# A nanobody against an Alteromonas tyrosine phosphatase domain protein

The target was a tyrosine specific protein phosphatases domain-containing protein from Alteromonas.

Target sequence: MADDNGRFPWFSLYGGKICFGNRPDTASWAPLLSAKVSHIATVQTRDENAADIRHQCLTSGLKWMWVPFETTSISASIEEAFLHQYLREITTVLKDGAHLYLHCDSTLSRCSLLFYALCHYNRLPSDSAYCALHSINPQANALSRRELKWAASLGHAALKG

Starting nanobody, numbered sequentially along the chain: EVQLQASGGGFVQPGGSLRLSCAASGATSRILLMGWFRQAPGKEREFVSAIINGDRTTHYYADSVKGRFTISRDNSKNTVYLQMNSLRAEDTATYYCAWRGIPLSDLDYDYWGQGTQVTVSS

Predicted structure:
Amino acid sequence: MADDNGRFPWFSLYGGKICFGNRPDTASWAPLLSAKVSHIATVQTRDENAADIRHQCLTSGLKWMWVPFETTSISASIEEAFLHQYLREITTVLKDGAHLYLHCDSTLSRCSLLFYALCHYNRLPSDSAYCALHSINPQANALSRRELKWAASLGHAALKG
Amino acid sequence: EVQLQASGGGFVQPGGSLRLSCAASGATSRILLMGWFRQAPGKEREFVSAIINGDRTTHYYADSVKGRFTISRDNSKNTVYLQMNSLRAEDTATYYCAWRGIPLSDLDYDYWGQGTQVTVSS
């Protein structure tokens, strides 16, 4: 989400930029286009109407990426296998120079955890990953130490795979 | 598009065995998960077993079936099997095979078969 000055909290990674925020609404699309966003990544599920964002991306000429997950999946190991693939694909588009905007619900929890895992997958030291996370989500201190450890482990496990 | 056909269900006494098959056709998509789910009347669908084909192939089982069920795939990689041993009344359900691709750019990454009935009764 852009700040009060319309400025997005971009974090540079490889040749690309990434940030995250709330689900785009009608007022969000013009600022996203003005910020030269190339990809929207939807971290919401089908039941959360991810399809609407896909349709808006097609209409606006933006590329759409769907990286759904829920922290209450039927098997954590199966969900982690999918999450490993998402980290690889996000890294690939960033290496190609993408300006990538991730979104989830207003808690920003899933985006925060995915971003933190992405930092670890890309070998950022923990203190740098933590600072990057807070530069995008100042409310990230609402995430528990257990959740952050899980996300870091997810990023490290995806490297081994 | 992927089409899945599940077969091998039937009636069996407790302690018996069945082997379910899931044959895929039309699949050229990148598929990460190949698995089985089941649903008894009045209950939510639940995970049974899956093969995850990431950097290495891994086999997963729900706690309720560990040690009794074995998932496998043939050499052509277009048929997945569920060997069900030591069957119990609680295993009675419609068994669905499902394949899941990596969603990324498509909404249609899940593929489901029609299901095959398994009934365990004395």
């Amino acid at each position: 989400m852009a700040d009060d000055n319309g400025r997005f909290p971009w974090f540079s990674l490889y040749g690309g930029k990434i940030c995250f925020g709330n689900r785009p609404d009608t007022a969000s699309w013009a600022p996203l286009l003005s910020a030269k966003v190339s990809h929207i990544a939807t971290v919401q599920t089908r039941d959360e109407n991810a399809a609407d964002i896909r349709h808006q991306c097609l209409t606006s000429g933006l590329k759409w990426m769907w990286v759904p997950f829920e922290t209450t999946s039927i098997s954590a190991s199966i969900e982690e296998a999918f999450l490993h693939q998402y980290l690889r694909e996000i890294t690939t588009v960033l290496k190609d120079g993408a300006h990538l905007y991730l979104h989830c619900d207003s808690t920003l929890s899933r985006c925060s955890l995915l971003f933190y895992a992405l930092c670890h997958y890309n070998r950022l030291p923990s203190d740098s990953a933590y600072c990057a996370l807070h530069s995008i989500n100042p409310q990230a201190n609402a995430l528990s130490r257990r959740e952050l450890k899980w996300a870091a482990s997810l990023g490290h496990a995806a490297l081994k795979g | 598009e992927v089409q899945l056909q599940a077969s091998g269900g039937g009636f069996v006494q407790p302690g018996g065995s069945l082997r379910l098959s899931c044959a895929a056709s039309g699949a050229t998509s990148r598929i990460l998960l190949m698995g089985w789910f089941r649903q008894a009347p009045g209950k939510e669908r639940e995970f049974v077993s899956a093969i995850i084909n990431g950097d290495r192939t891994t086999h997963y089982y729900a706690d309720s079936v560990k040690g009794r069920f074995t998932i496998s795939r043939d050499n052509s990689k277009n048929t997945v099997y569920l060997q069900m041993n030591s069957l119990r009344a609680e295993d009675t359900a419609t068994y669905y095979c499902a394949w899941r691709g990596i969603p990324l750019s498509d909404l249609d990454y899940d593929y489901w078969g029609q299901g095959t009935q398994v009934t365990v009764s004395s």

All structures and shifts in binding were computed from predicted interfaces, and none was measured.

## The CDRs and the target helices

Trial 1 changed binder Leu32 to Phe, and the predicted effect was reduced binding. In CDR1, the leucine had rested against helical Phe82 and Gln85 of the target. The variant could not be placed reliably, so contacts offered no explanation. The starting design remained the template.

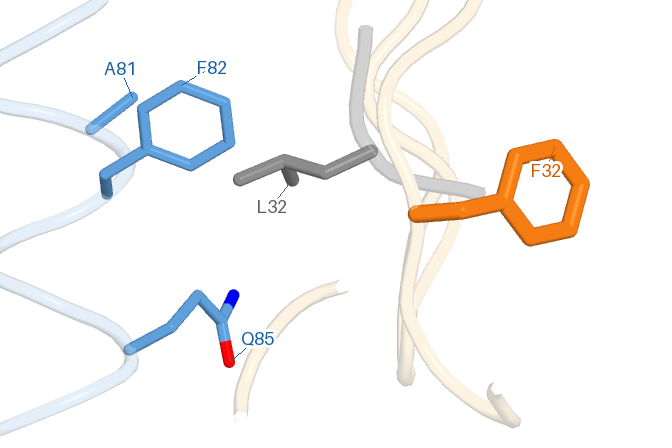
Leu32 to Phe beside target Ala81, Phe82 and Gln85, with the old side chain gray, the new one orange and target residues blue. Each close-up shows one of several predicted models, with close polar atoms joined by dashes; only those that persist from model to model count as bonds in the text.

In trial 2, binder Asp55 to Gln gave lower predicted affinity than the template. This CDR2 aspartate had formed a salt bridge with target Arg88, which a neutral amide cannot do. That loss may have mattered, but the variant's placement was uncertain, and the change was dropped.

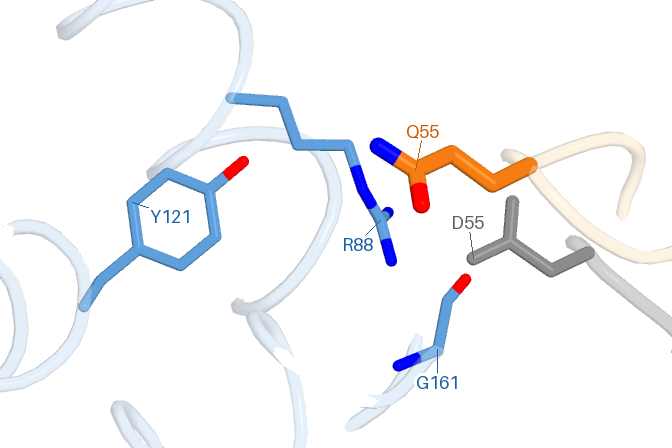
Asp55 to Gln near target Arg88, Tyr121 and Gly161.

Trial 3 combined binder Leu32 to Phe, Asp55 to Gln and Leu107 to Trp, and modelled binding moved upward. Phe32 added target Ala81 to the leucine's contacts, while Gln55 lay against target Arg88 and Gly161 without a salt bridge. In CDR3, Trp107 kept a backbone hydrogen bond to target Arg46 and contacts with Ala51, Arg54, Trp64 and Trp66, and also pressed against Arg46 and Ala50. The larger ring plausibly covered more of this patch, although the trial could not separate the contributions. All three changes entered the template.

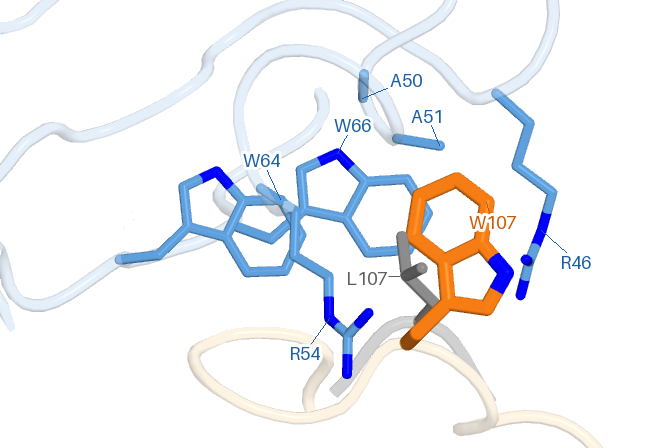
Leu107 to Trp among target Arg46, Ala50, Ala51, Arg54, Trp64 and Trp66.

## Around target Ile78 and Phe82

When binder Ala50 to Phe, Gly101 to Arg and Ile102 to Leu were introduced in trial 4, the predicted complex was much weaker. Ala50 in CDR2 had only grazed target Ile78, and Gly101 in CDR3 had grazed Phe82, while Ile102 met target Phe82, Gln85 and Tyr86. Large side chains at two formerly small positions may have crowded the helix, but no dependable structure showed this. The template was kept.

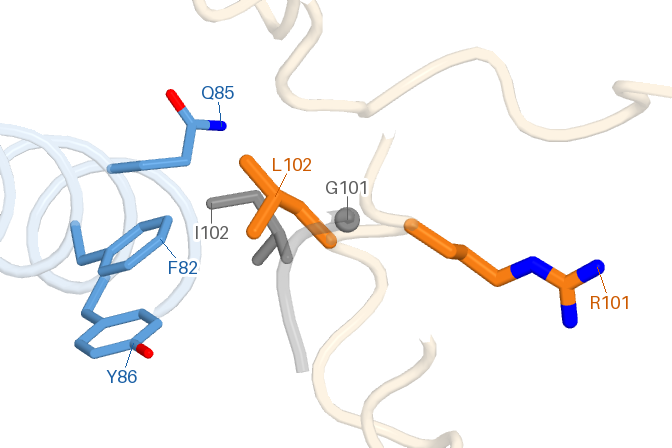
Ile102 to Leu and Gly101 to Arg near target Phe82, Gln85 and Tyr86.

Carrying Phe32 to Leu, Ala50 to Phe and Arg100 to His, the binder of trial 5 formed a far weaker predicted interaction than the template. Its Phe32 and CDR3 Arg100 had both touched target Phe82. This rejected variant shared Phe50 with the previous one, but without a reliable placement or a separate test, that residue was only a suspect.

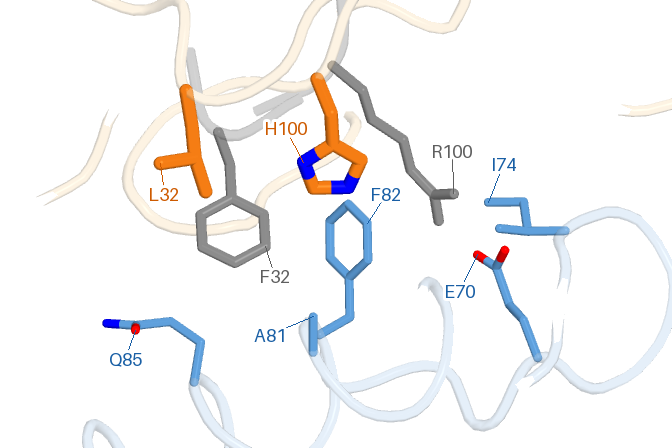
Phe32 to Leu and Arg100 to His, overlaid on the earlier pose, near target Glu70, Ile74, Ala81, Phe82 and Gln85.

In trial 6, Leu33 to Ile probably left the binder holding the target much less tightly, according to the model. The CDR1 leucine had sat against target Ile78 and Phe82, and the variant had no trustworthy bound structure. Isoleucine is equally large but branches nearer the backbone, which suggested that shape mattered here. Leu33 stayed.

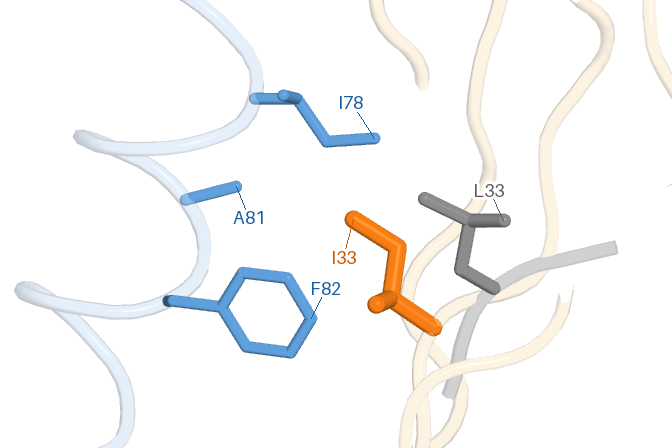
Leu33 to Ile beside target Ile78, Ala81 and Phe82.

## The strand patch and the neighbouring helix

Trial 7 examined binder Trp107 to Glu, for which the prediction was sharply reduced binding. The indole had spanned target Trp64 and Trp66 on a strand and the nearby Ala50 and Ala51. Glutamate might have paired with target Arg46 or Arg54, but no convincing arrangement emerged. The patch seemed to need nonpolar surface more than opposite charge, and Trp107 was retained.

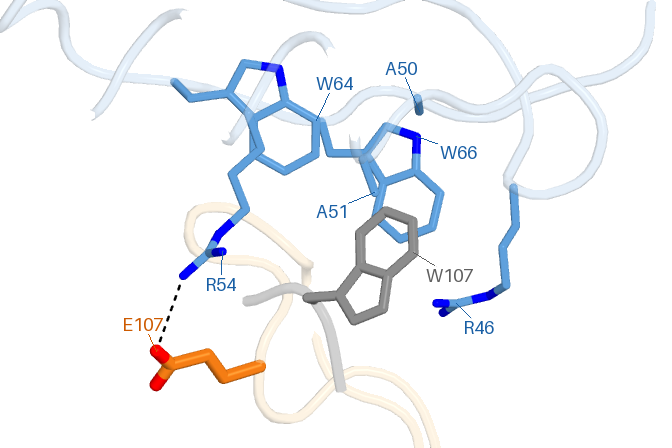
Trp107 to Glu among target Arg46, Ala50, Ala51, Arg54, Trp64 and Trp66.

For trial 8, with binder Phe32 to Pro, Gln55 to Asp and Ile102 to Leu, predicted affinity was far lower. Proline removed the ring lying along target Ala81, Phe82 and Gln85 and could have distorted CDR1. The variant's position was too uncertain to show whether Asp55 regained target Arg88, or which change was responsible. None was adopted.

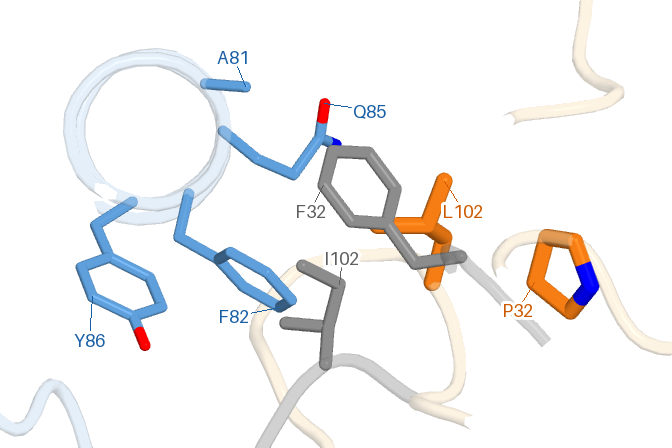
Ile102 to Leu and Phe32 to Pro, overlaid on the earlier pose, near target Ala81, Phe82, Gln85 and Tyr86.

After binder Leu33 to Phe, Ser105 to Leu and Asp106 to Asn in trial 9, modelled binding moved downward. Phe33 still met target Ile78 and Phe82. In CDR3, position 105 traded a marginal contact with target Trp64 for one with Lys63, and position 106 lost its faint contact with Trp66. Binder Phe37 and Leu104 gained target Ile74 and Met65, respectively, but binder Ile102 lost Phe82 and Tyr86, and Pro103 lost Pro68. CDR3 appeared to have shifted unfavorably, and the template stood.

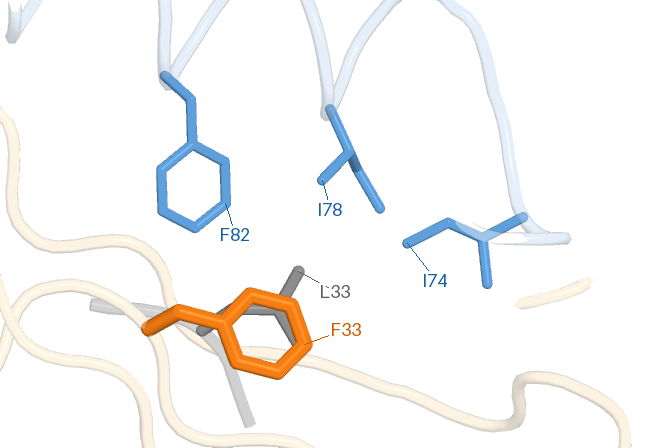
Leu33 to Phe beside target Ile74, Ile78 and Phe82.

When binder Phe32 to Tyr was introduced in trial 10, the computed complex was weaker. Tyrosine kept the contacts with target Phe82 and Gln85, and exchanged packing against Ala81 for a hydrogen bond to its backbone. That bond may not have repaid the cost of taking a hydroxyl out of water. Phe32 was kept.

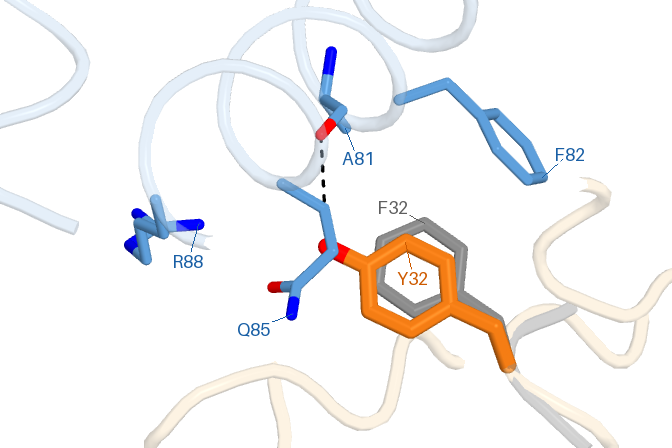
Phe32 to Tyr near target Ala81, Phe82, Gln85 and Arg88.

## CDR3 along the helix and strand

Carrying Arg100 to Met, Pro103 to Glu and Asp106 to Glu, the binder of trial 11 had a much weaker predicted interaction. Its Arg100 had touched target Phe82 and its Asp106 had skimmed Trp66, whereas Pro103 nestled among target Trp66, Pro68, Phe82 and Tyr86. A charge in that aromatic setting was a plausible liability, though the variant yielded no credible placement and no change was isolated. It was discarded.

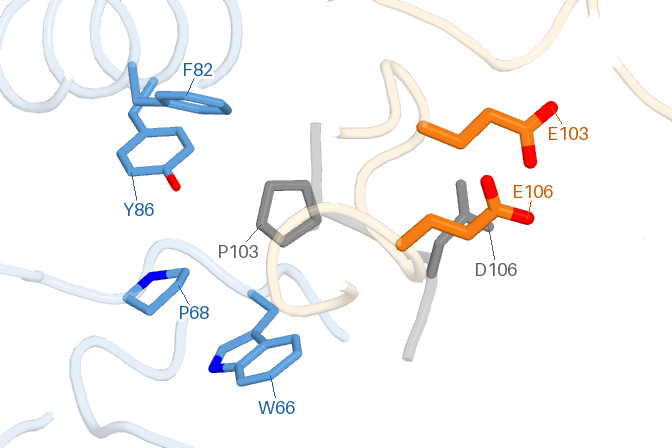
Pro103 to Glu and Asp106 to Glu, overlaid on the earlier pose, near target Trp66, Pro68, Phe82 and Tyr86.

In trial 12, Phe32 to Ile, Ile52 to Leu and Leu104 to His were expected to leave the binder far less tightly bound. Besides the CDR1 ring, these changes altered Ile52 in CDR2, which touched target Ile78 and Ala81, and Leu104, which lay against target Glu89 and made a backbone-to-backbone hydrogen bond with Trp66. With no reliable structure, the loss could not be apportioned, and the template was unchanged.

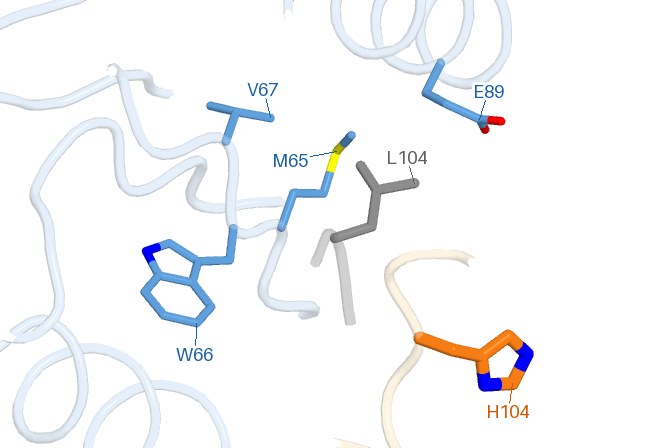
Leu104 to His, overlaid on the earlier pose, near target Met65, Trp66, Val67 and Glu89.

Trial 13 tested binder Arg100 to Ile, and the prediction was enhanced binding. Both residues touched target Phe82, so contacts alone did not explain the gain. A compact hydrocarbon may have suited that ring better than a long, charged chain. Histidine and methionine had appeared here only alongside other changes and gave no clean comparison. Ile100 joined the template.

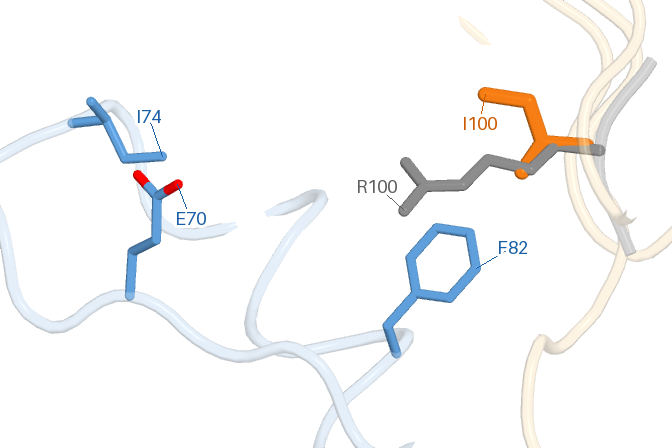
Arg100 to Ile near target Glu70, Ile74 and Phe82.

In trial 14, binder Pro103 to Thr gave far lower predicted affinity. Proline had fitted among target Trp66, Pro68, Phe82 and Tyr86, and the variant could not be positioned with confidence. Threonine adds a hydroxyl and frees the backbone, so either nonpolar fit or loop rigidity may have been lost. Pro103 remained.

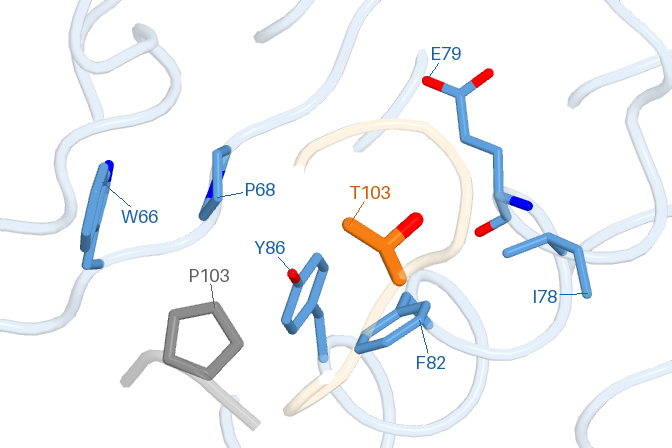
Pro103 to Thr, overlaid on the earlier pose, among target Trp66, Pro68, Ile78, Phe82 and Tyr86.

With binder Trp107 to Leu in trial 15, modelled binding moved downward. The backbone hydrogen bond to target Arg46 survived, but packing against Arg46 and Ala50 disappeared. This lone reversal supported a real contribution from the indole's breadth in the model, and the template kept it.

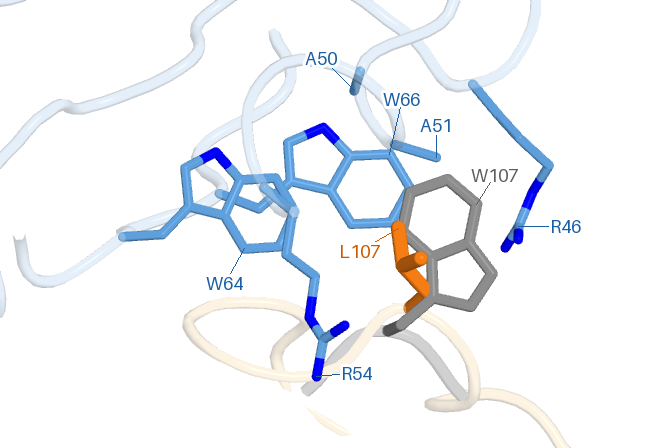
Trp107 to Leu among target Arg46, Ala50, Ala51, Arg54, Trp64 and Trp66.

When binder Trp107 to Val was introduced in trial 16, the predicted complex was weaker. Valine preserved the backbone hydrogen bond, but its side chain reached only target Ala51, Trp64 and Trp66. Binder Pro103 also lost target Phe82. A small nonpolar residue apparently covered too little of the patch, and it was not adopted.

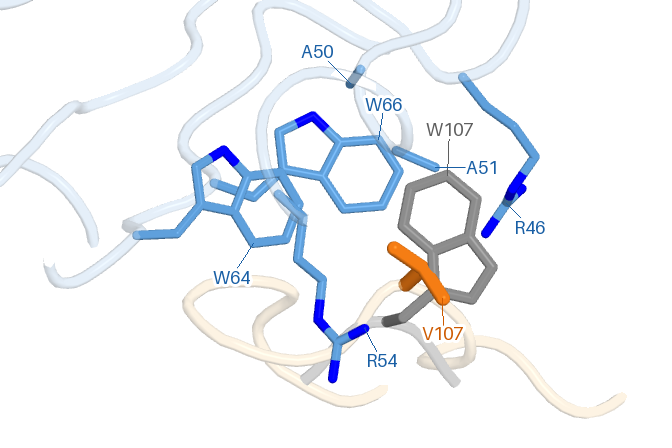
Trp107 to Val among target Arg46, Ala50, Ala51, Arg54, Trp64 and Trp66.

Carrying Ile102 to Leu, the binder of trial 17 formed a stronger predicted interaction than the template. Leucine kept target Phe82 and Gln85 but lost Tyr86, and binder Pro103 lost Phe82, so contacts did not account for the gain. Different branching may have eased the loop's fit. The result suggested that the losses in trials 4 and 8 arose from the accompanying changes, although those trials used an earlier template. Leu102 was carried forward.

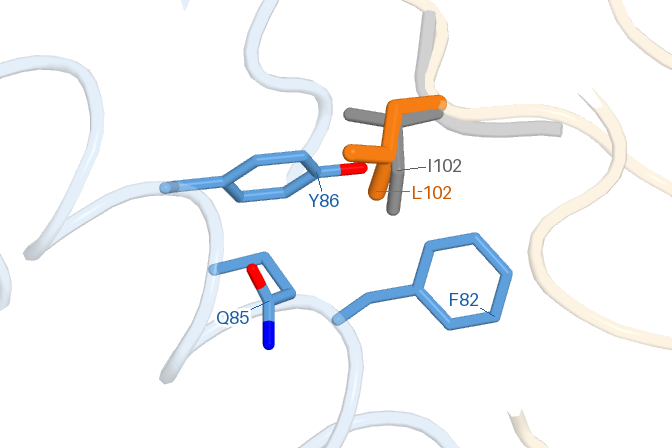
Ile102 to Leu beside target Phe82, Gln85 and Tyr86.

In trial 18, Leu33 to Trp, Pro103 to Trp and Ser105 to Tyr probably left the binder much less tightly bound, by the model's estimate. Large rings replaced binder residues facing target Ile78 and Phe82, the Trp66, Pro68 and Tyr86 cluster, and Trp64, respectively. Crowding was plausible but unconfirmed, since no dependable complex was obtained. The template was retained.

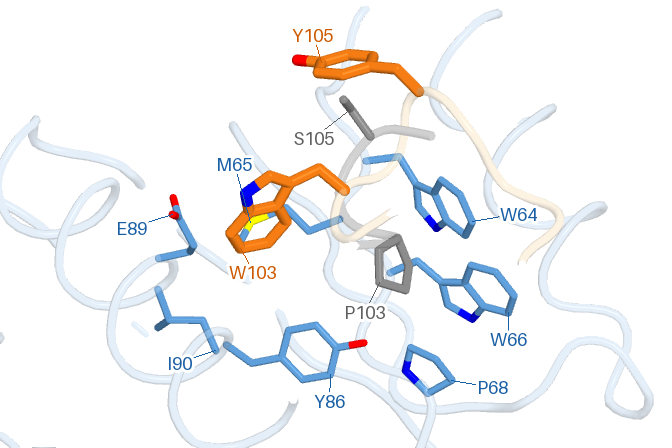
Pro103 to Trp and Ser105 to Tyr near target Trp64, Met65, Trp66, Pro68, Tyr86 and Glu89.

## The whole interface

The best design came from trial 17 and carried Leu32 to Phe, Asp55 to Gln, Arg100 to Ile, Ile102 to Leu and Leu107 to Trp. Its predicted binding far exceeded that of the start, with moderate confidence in the interface.

Final sequence: EVQLQASGGGFVQPGGSLRLSCAASGATSRIFLMGWFRQAPGKEREFVSAIINGQRTTHYYADSVKGRFTISRDNSKNTVYLQMNSLRAEDTATYYCAWIGLPLSDWDYDYWGQGTQVTVSS

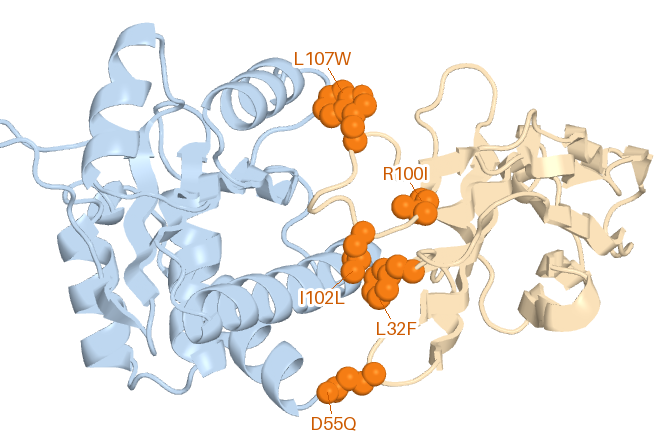
The final complex, with the target pale blue, the binder pale orange and side chains differing from the start as orange spheres.

The predictions favored close nonpolar coverage of the target helix bearing Ile78 and Phe82. Binder Phe32, Leu33, Ile100 and Leu102 surrounded Phe82, while Phe47, Ile52 and Tyr60 joined Leu33 against Ile78. Single changes supported leucine over isoleucine at binder positions 33 and 102, isoleucine over arginine at 100, and phenylalanine over tyrosine at 32. Phe32 and Gln55, the latter finally touching only target Gly161, were each unfavorable alone in the starting design and were not shown to help individually.

Around target Trp66, the predictions favored proline at binder position 103 and a broad aromatic, tryptophan, at 107. Binder Tyr109 also lay against Trp66, and polar anchors came from the Leu104 backbone to target Trp66 and from the Trp107 backbone and an Asp110 salt bridge to target Arg46. The predictions argued against smaller or acidic residues at binder position 107 and against replacing Pro103. On less direct evidence from combined changes, they also disfavored added bulk at binder positions 33, 50, 101 and 105.